Interviewer: The target is the STAS-like domain-containing protein from Flavobacterium.

Target sequence: MNVKMLSFGSSLSSRLKGREVFNIIKPDVLASDLLVLDFEGINLMTLSFGTELFDSLNYNGKENIEIINANQKIESIIKFCMTNLKPVLA

Starting minibinder: QRREYIMRLMKQLREAAEDILEKLPEEEGEEVLSDVSRDIRDFLRRVLASEDLDEEEKEEKLAEFLQIMIEDLQEILELYEEEEEEEN

The predicted pose of the binder on its target:
Amino acid sequence: MNVKMLSFGSSLSSRLKGREVFNIIKPDVLASDLLVLDFEGINLMTLSFGTELFDSLNYNGKENIEIINANQKIESIIKFCMTNLKPVLA
Amino acid sequence: QRREYIMRLMKQLREAAEDILEKLPEEEGEEVLSDVSRDIRDFLRRVLASEDLDEEEKEEKLAEFLQIMIEDLQEILELYEEEEEEEN
Repeated sequence: MNVKMLSFGSSLSSRLKGREVFNIIKPDVLASDLLVLDFEGINLMTLSFGTELFDSLNYNGKENIEIINANQKIESIIKFCMTNLKPVLA
Repeated sequence: QRREYIMRLMKQLREAAEDILEKLPEEEGEEVLSDVSRDIRDFLRRVLASEDLDEEEKEEKLAEFLQIMIEDLQEILELYEEEEEEEN
């Protein structure tokens, strides 16, 4: 499953937006083994967006996620979300 | 010491949040700061309350978290101000 993040806008800056993106991709994400998130053309991604998106993916059991075309800042935020802010599952 | 650095970052985050409230339209600013509040609450619960991390690891992650939040707010404001200048 390959998701072009630019299809949701060049600035990905809120938890609301992260929720909206997850809801749109959720059926395809749950139906596939590998999720590829393509950040080509993204000017801004905030920790708020990343936290909401990656929390939703993790809560739904998605572990095989690959990031491509992200600039250095976006990669650092994603790394923070994926390693430091993983939700504690009950 | 790392604690002094963290205190400085907390002041910078507060200043960035005040700029957001002052310069963005009310609804957009409130949404941004609501996200900040949720991010802080999540960080406190997931990292600072963790029993798996020692104090140095928690302080290191806190500094990184604060720096990211500060930069996010600054970039949001910079993009908003640039767009307003170009449209007017």

Designer: All structures and binding effects here are computed predictions rather than measurements.

Interviewer: What happens with D72R and E75F, in the binder's third helix?

Designer: The pair gives a far poorer predicted binder. In the parent sequence, D72 rests against target T46 and hydrogen-bonds to the L47 backbone, while E75 meets target L44 and forms a salt bridge with K73. The variant has no reliable placement. Removing acids near that lysine may hurt, but neither swap is tested alone.

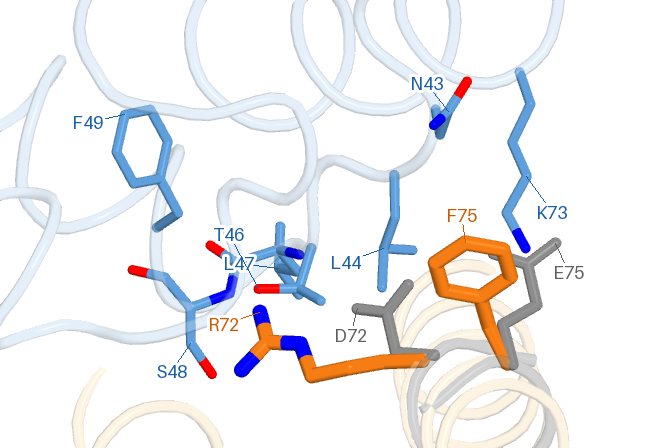
D72R and E75F overlaid on the earlier pose near target T46, L47 and K73, with old side chains gray, new ones orange and target residues blue. These views use one predicted model apiece and draw its polar contacts as dashes; the text follows the consensus of the predictions, so the two can differ.

Interviewer: And E31R, in the second helix?

Designer: Predicted affinity is about the same. The glutamate only grazes target S14 and L16, and the arginine finds no lasting partner, so charge seems unimportant here. E31 stays.

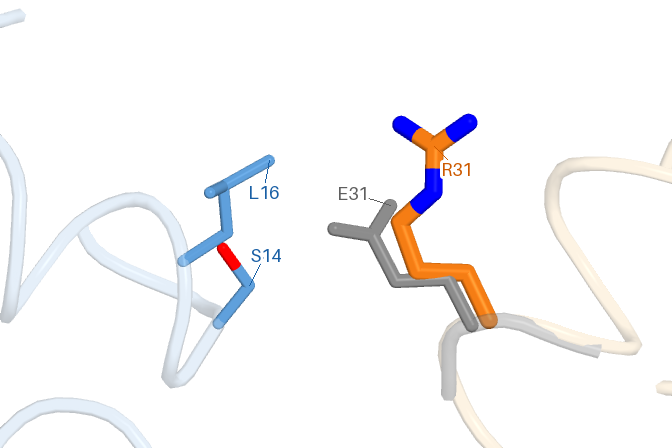
E31R beside target S14 and L16.

Interviewer: What about E64Q, in the third helix?

Designer: It is computed to be neutral and is not kept. Both side chains lie against target F80, a contact that apparently needs no charge. Binder D72 gains a salt bridge to target K73, without evident benefit.

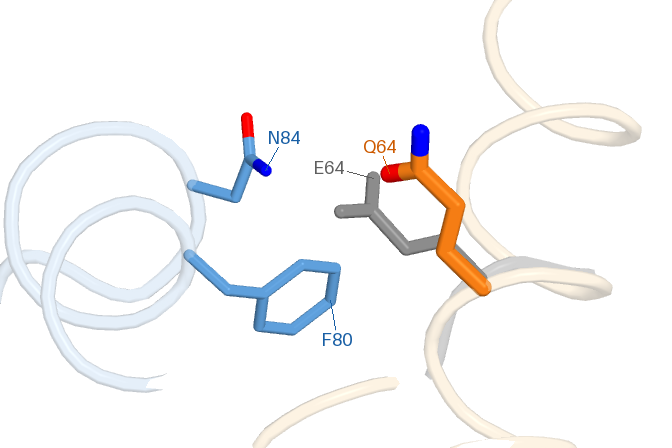
E64Q with target F80 and N84.

Interviewer: Further along that helix, I76F?

Designer: Predicted affinity is lower. Isoleucine sits against target T46, whereas the larger ring meets S13 and L44. Binder R46 also loses its hydrogen bond to the target L85 backbone, so the extra bulk may shift the fit.

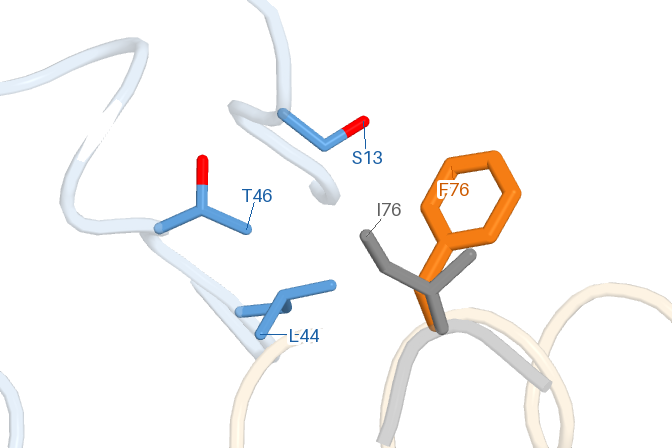
I76F among target S13, L44 and T46.

Interviewer: How do R38F and D39S fare in the second helix?

Designer: Together they are computed to be unfavorable. Phenylalanine keeps position 38 against target R15. However, D39 has a salt bridge to R15 and a hydrogen bond to target S48, and serine keeps neither. Binder D42 loses its bridge to R15 too. I suspect the lost charge pairing, though the swaps are not separated.

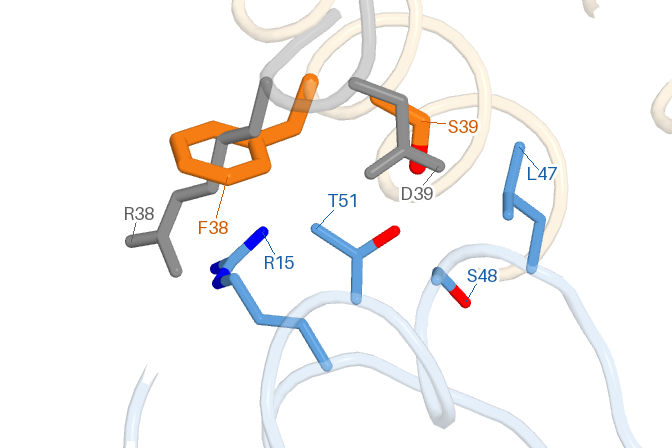
R38F and D39S near target R15 and S48.

Interviewer: And D39Y alone?

Designer: That is a much poorer predicted binder, with no dependable binding pose. Tyrosine cannot supply the negative charge that pairs with target R15, and its ring may crowd S48.

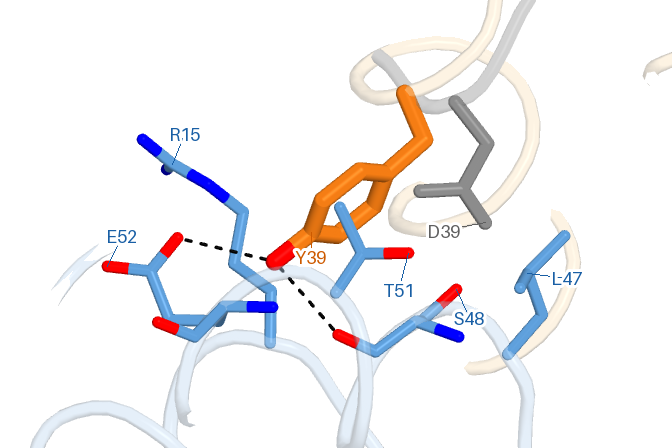
D39Y near target R15, S48 and T51.

Interviewer: What comes of R38L with L79E, in the third helix?

Designer: Predicted affinity is higher, and this becomes the parent sequence. Leucine still lies against target R15, probably sparing it a repulsive positive neighbor. Position 79 trades a nonpolar contact with target L44 for a hydrogen bond to S11, and binder D72 gains the bridge to target K73. Either swap could be responsible.

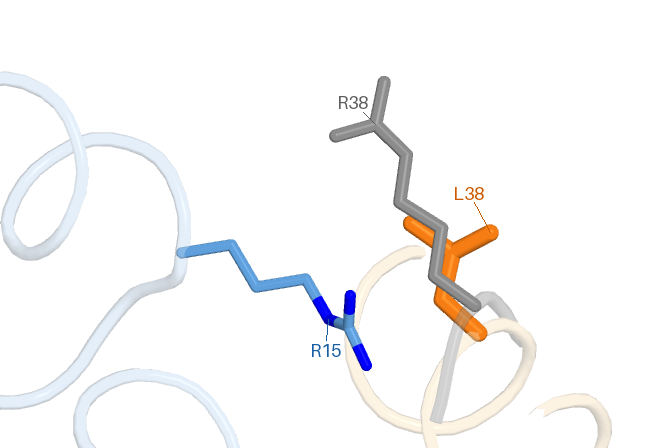
R38L beside target R15.

Interviewer: Next, F43V in the second helix and E75W?

Designer: The combination is computed to be strongly unfavorable. F43 touches the ring of target F80, which the shorter valine no longer reaches. Tryptophan stays against target L44 and K73 but cannot form the salt bridge. Both losses may matter.

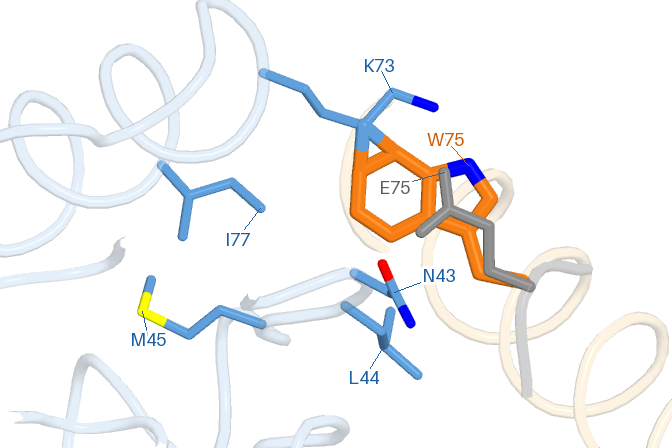
E75W near target L44 and K73.

Interviewer: What if D39S comes with I68M, in the third helix?

Designer: Predicted affinity is far lower. Serine again gives up the bonds to target R15 and S48. Methionine retains isoleucine's nonpolar neighbors, target L47, I77 and F80, so the contacts point toward position 39, although a cost from the more flexible methionine remains possible.

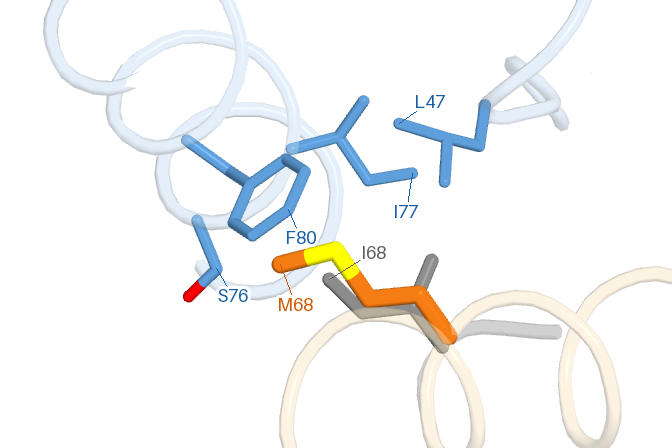
I68M among target L47, I77 and F80.

Interviewer: And D39G by itself?

Designer: This makes a far poorer predicted binder. Glycine only brushes target R15, loses S48 and may also loosen the helix. Small and large replacements both fare badly, which suggests that the aspartate's charge and hydrogen bonding matter.

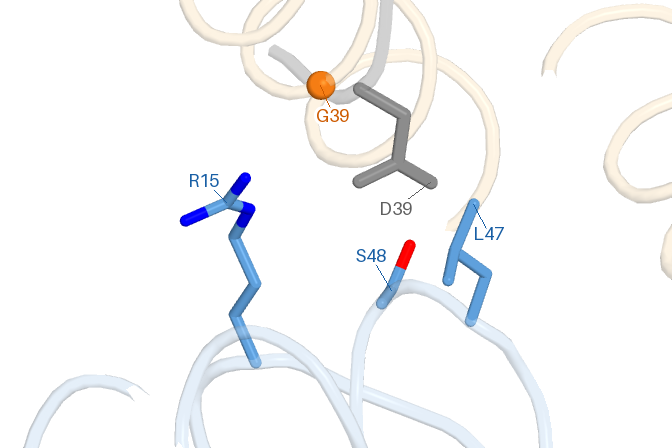
D39G with target R15, L47 and S48.

Interviewer: What does E79Q do?

Designer: Predicted affinity is essentially unchanged, so E79 remains. Glutamine also hydrogen-bonds to target S11, suggesting that an uncharged polar group serves equally well.

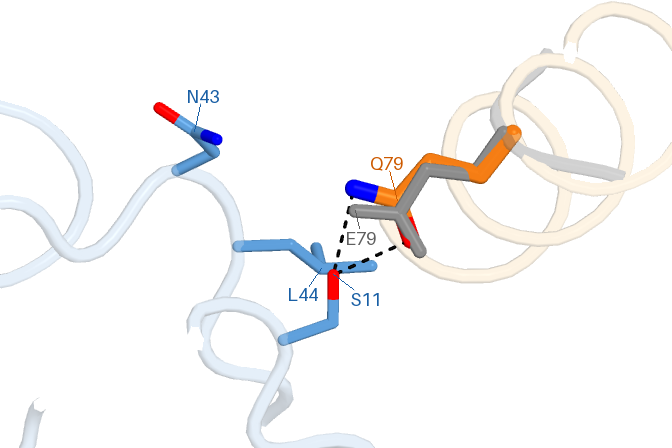
E79Q near target S11 and L44.

Interviewer: How about E28R, in the second helix?

Designer: The result is a better predicted binder and the new parent sequence. Glutamate has no persistent partner, while the longer arginine hydrogen-bonds to both the backbone and side chain of target S13. Binder E31 and I76 also settle against target S14 and S13, respectively, so the arginine seems to secure this loop.

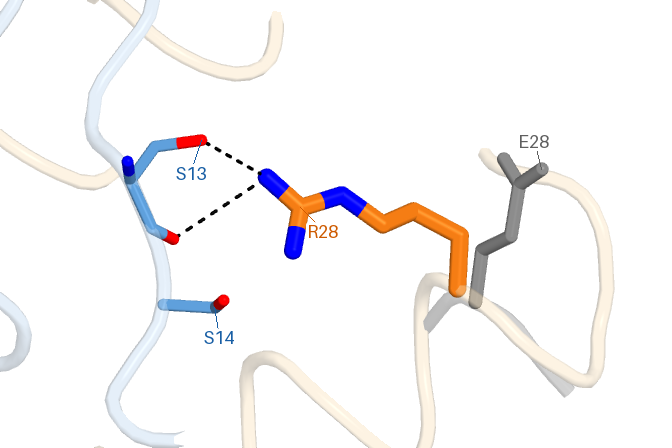
E28R beside target S13 and S14.

Interviewer: Then D35Q in the second helix, with F65V in the third?

Designer: Predicted affinity is much lower. Glutamine keeps the hydrogen bond to the target R15 backbone but leaves S48. Valine still meets target F80 but loses L47, probably thinning the hydrophobic contact. Binder R28's bonds to target S13 vanish too. I cannot divide the cost between the swaps.

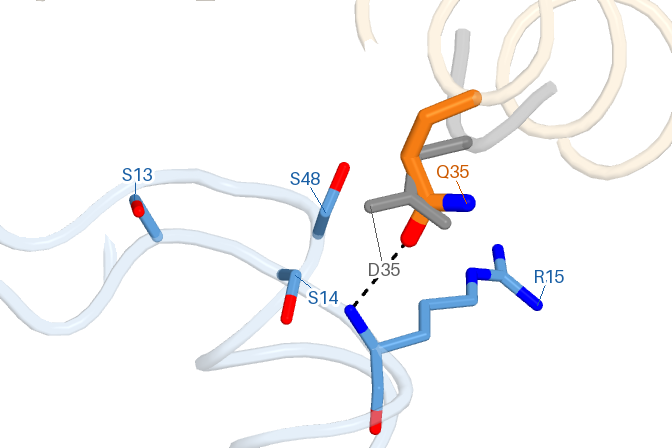
D35Q near target R15 and S48.

Interviewer: And D35H with F43V?

Designer: They are computed to be highly unfavorable. Histidine loses the bond to the target R15 backbone and only skims S14 and S48, while valine again misses target F80. Binder R28 also releases target S13. Either swap could contribute.

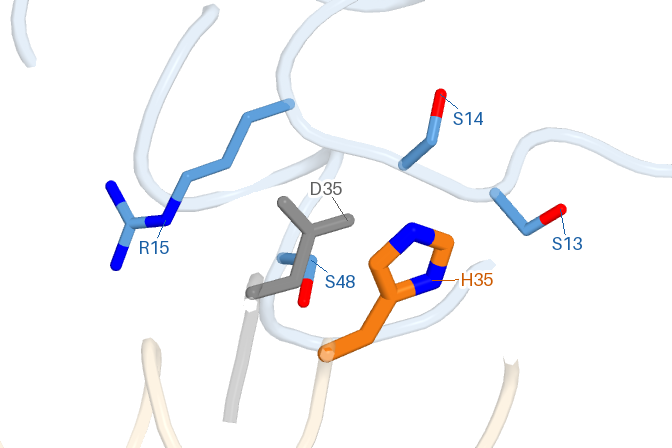
D35H near target S14, R15 and S48.

Interviewer: What about R28E with I68L?

Designer: That yields a much poorer predicted binder. Restoring glutamate removes the bonds to target S13. Leucine, branched differently from isoleucine, keeps target F80 but exchanges L47 and I77 for K73. The drop looks larger than the earlier gain from E28R, so the changed packing may add to it.

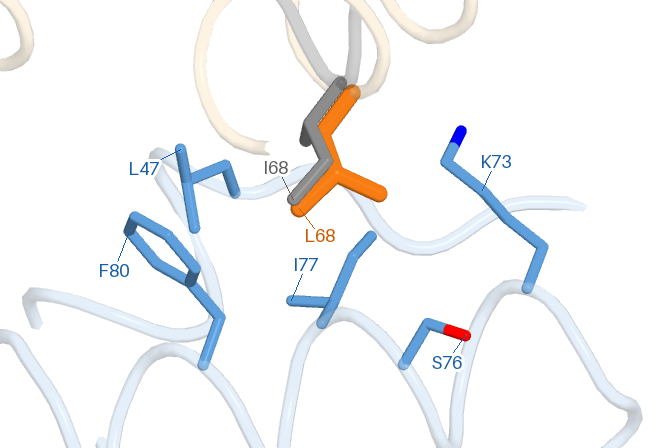
I68L near target L47, K73, I77 and F80.

Interviewer: How does D72E fare?

Designer: Predicted affinity is sharply lower, although the charge is the same. Glutamate keeps target T46 and the L47 backbone bond but loses the K73 bridge. Binder R28 parts from target S13, and binder I68 from target I77. The extra methylene may push the surfaces out of alignment.

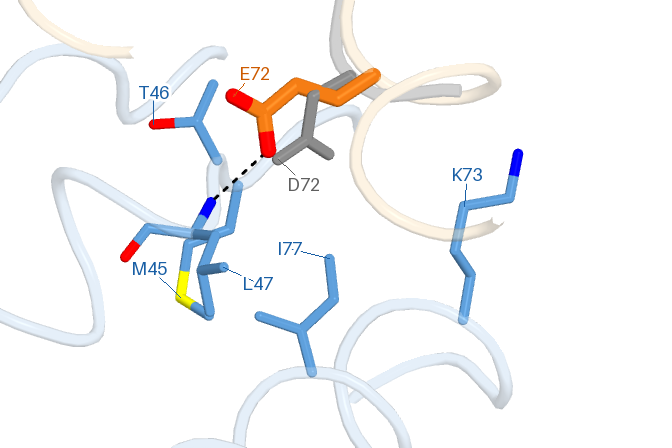
D72E near target T46, L47 and K73.

Interviewer: And D35N with E71A, in the third helix?

Designer: The pair is computed to be roughly neutral and is not carried forward. Asparagine, similar in size to aspartate, preserves the target R15 backbone bond and the S48 contact, so shape seems more important than charge. Position 71 only grazes target K73 with either side chain.

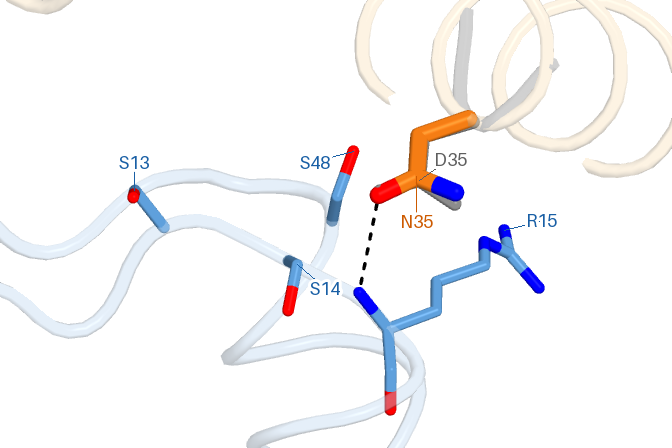
D35N near target R15 and S48.

Interviewer: Which design is best overall?

Designer: The one carrying E28R, R38L and L79E. It is a far better predicted binder than the start, with a confidently modelled interface.

Final sequence: QRREYIMRLMKQLREAAEDILEKLPEERGEEVLSDVSLDIRDFLRRVLASEDLDEEEKEEKLAEFLQIMIEDLQEILEEYEEEEEEEN

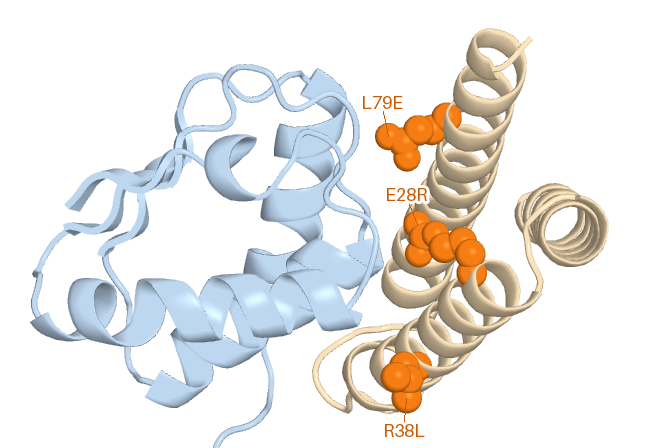
The final complex, with the target pale blue, the binder pale orange and side chains that differ from the start as orange spheres.

Interviewer: What does this target want from a binder?

Designer: The predictions favor acids around target R15, with aspartate at binder 39 best supported and D42 alongside. Binder 35 suits a short hydrogen-bond acceptor, and leucine is accommodated at 38. Along the target's loop, they favor arginine at binder 28 for S13 and allow glutamate or glutamine at 79 for S11.

Binder F43, F65 and I68 cover the hydrophobic patch of target L47, I77 and F80, and binder E75 pairs with target K73. The case for keeping these rests on combined swaps. Single swaps support the short aspartate at binder 72 and isoleucine over phenylalanine at 76, while 31, 64 and 71 tolerate the changes tried. The predictions argue against removing the acid at 39, lengthening it at 72, or shrinking the aromatics that meet target F80.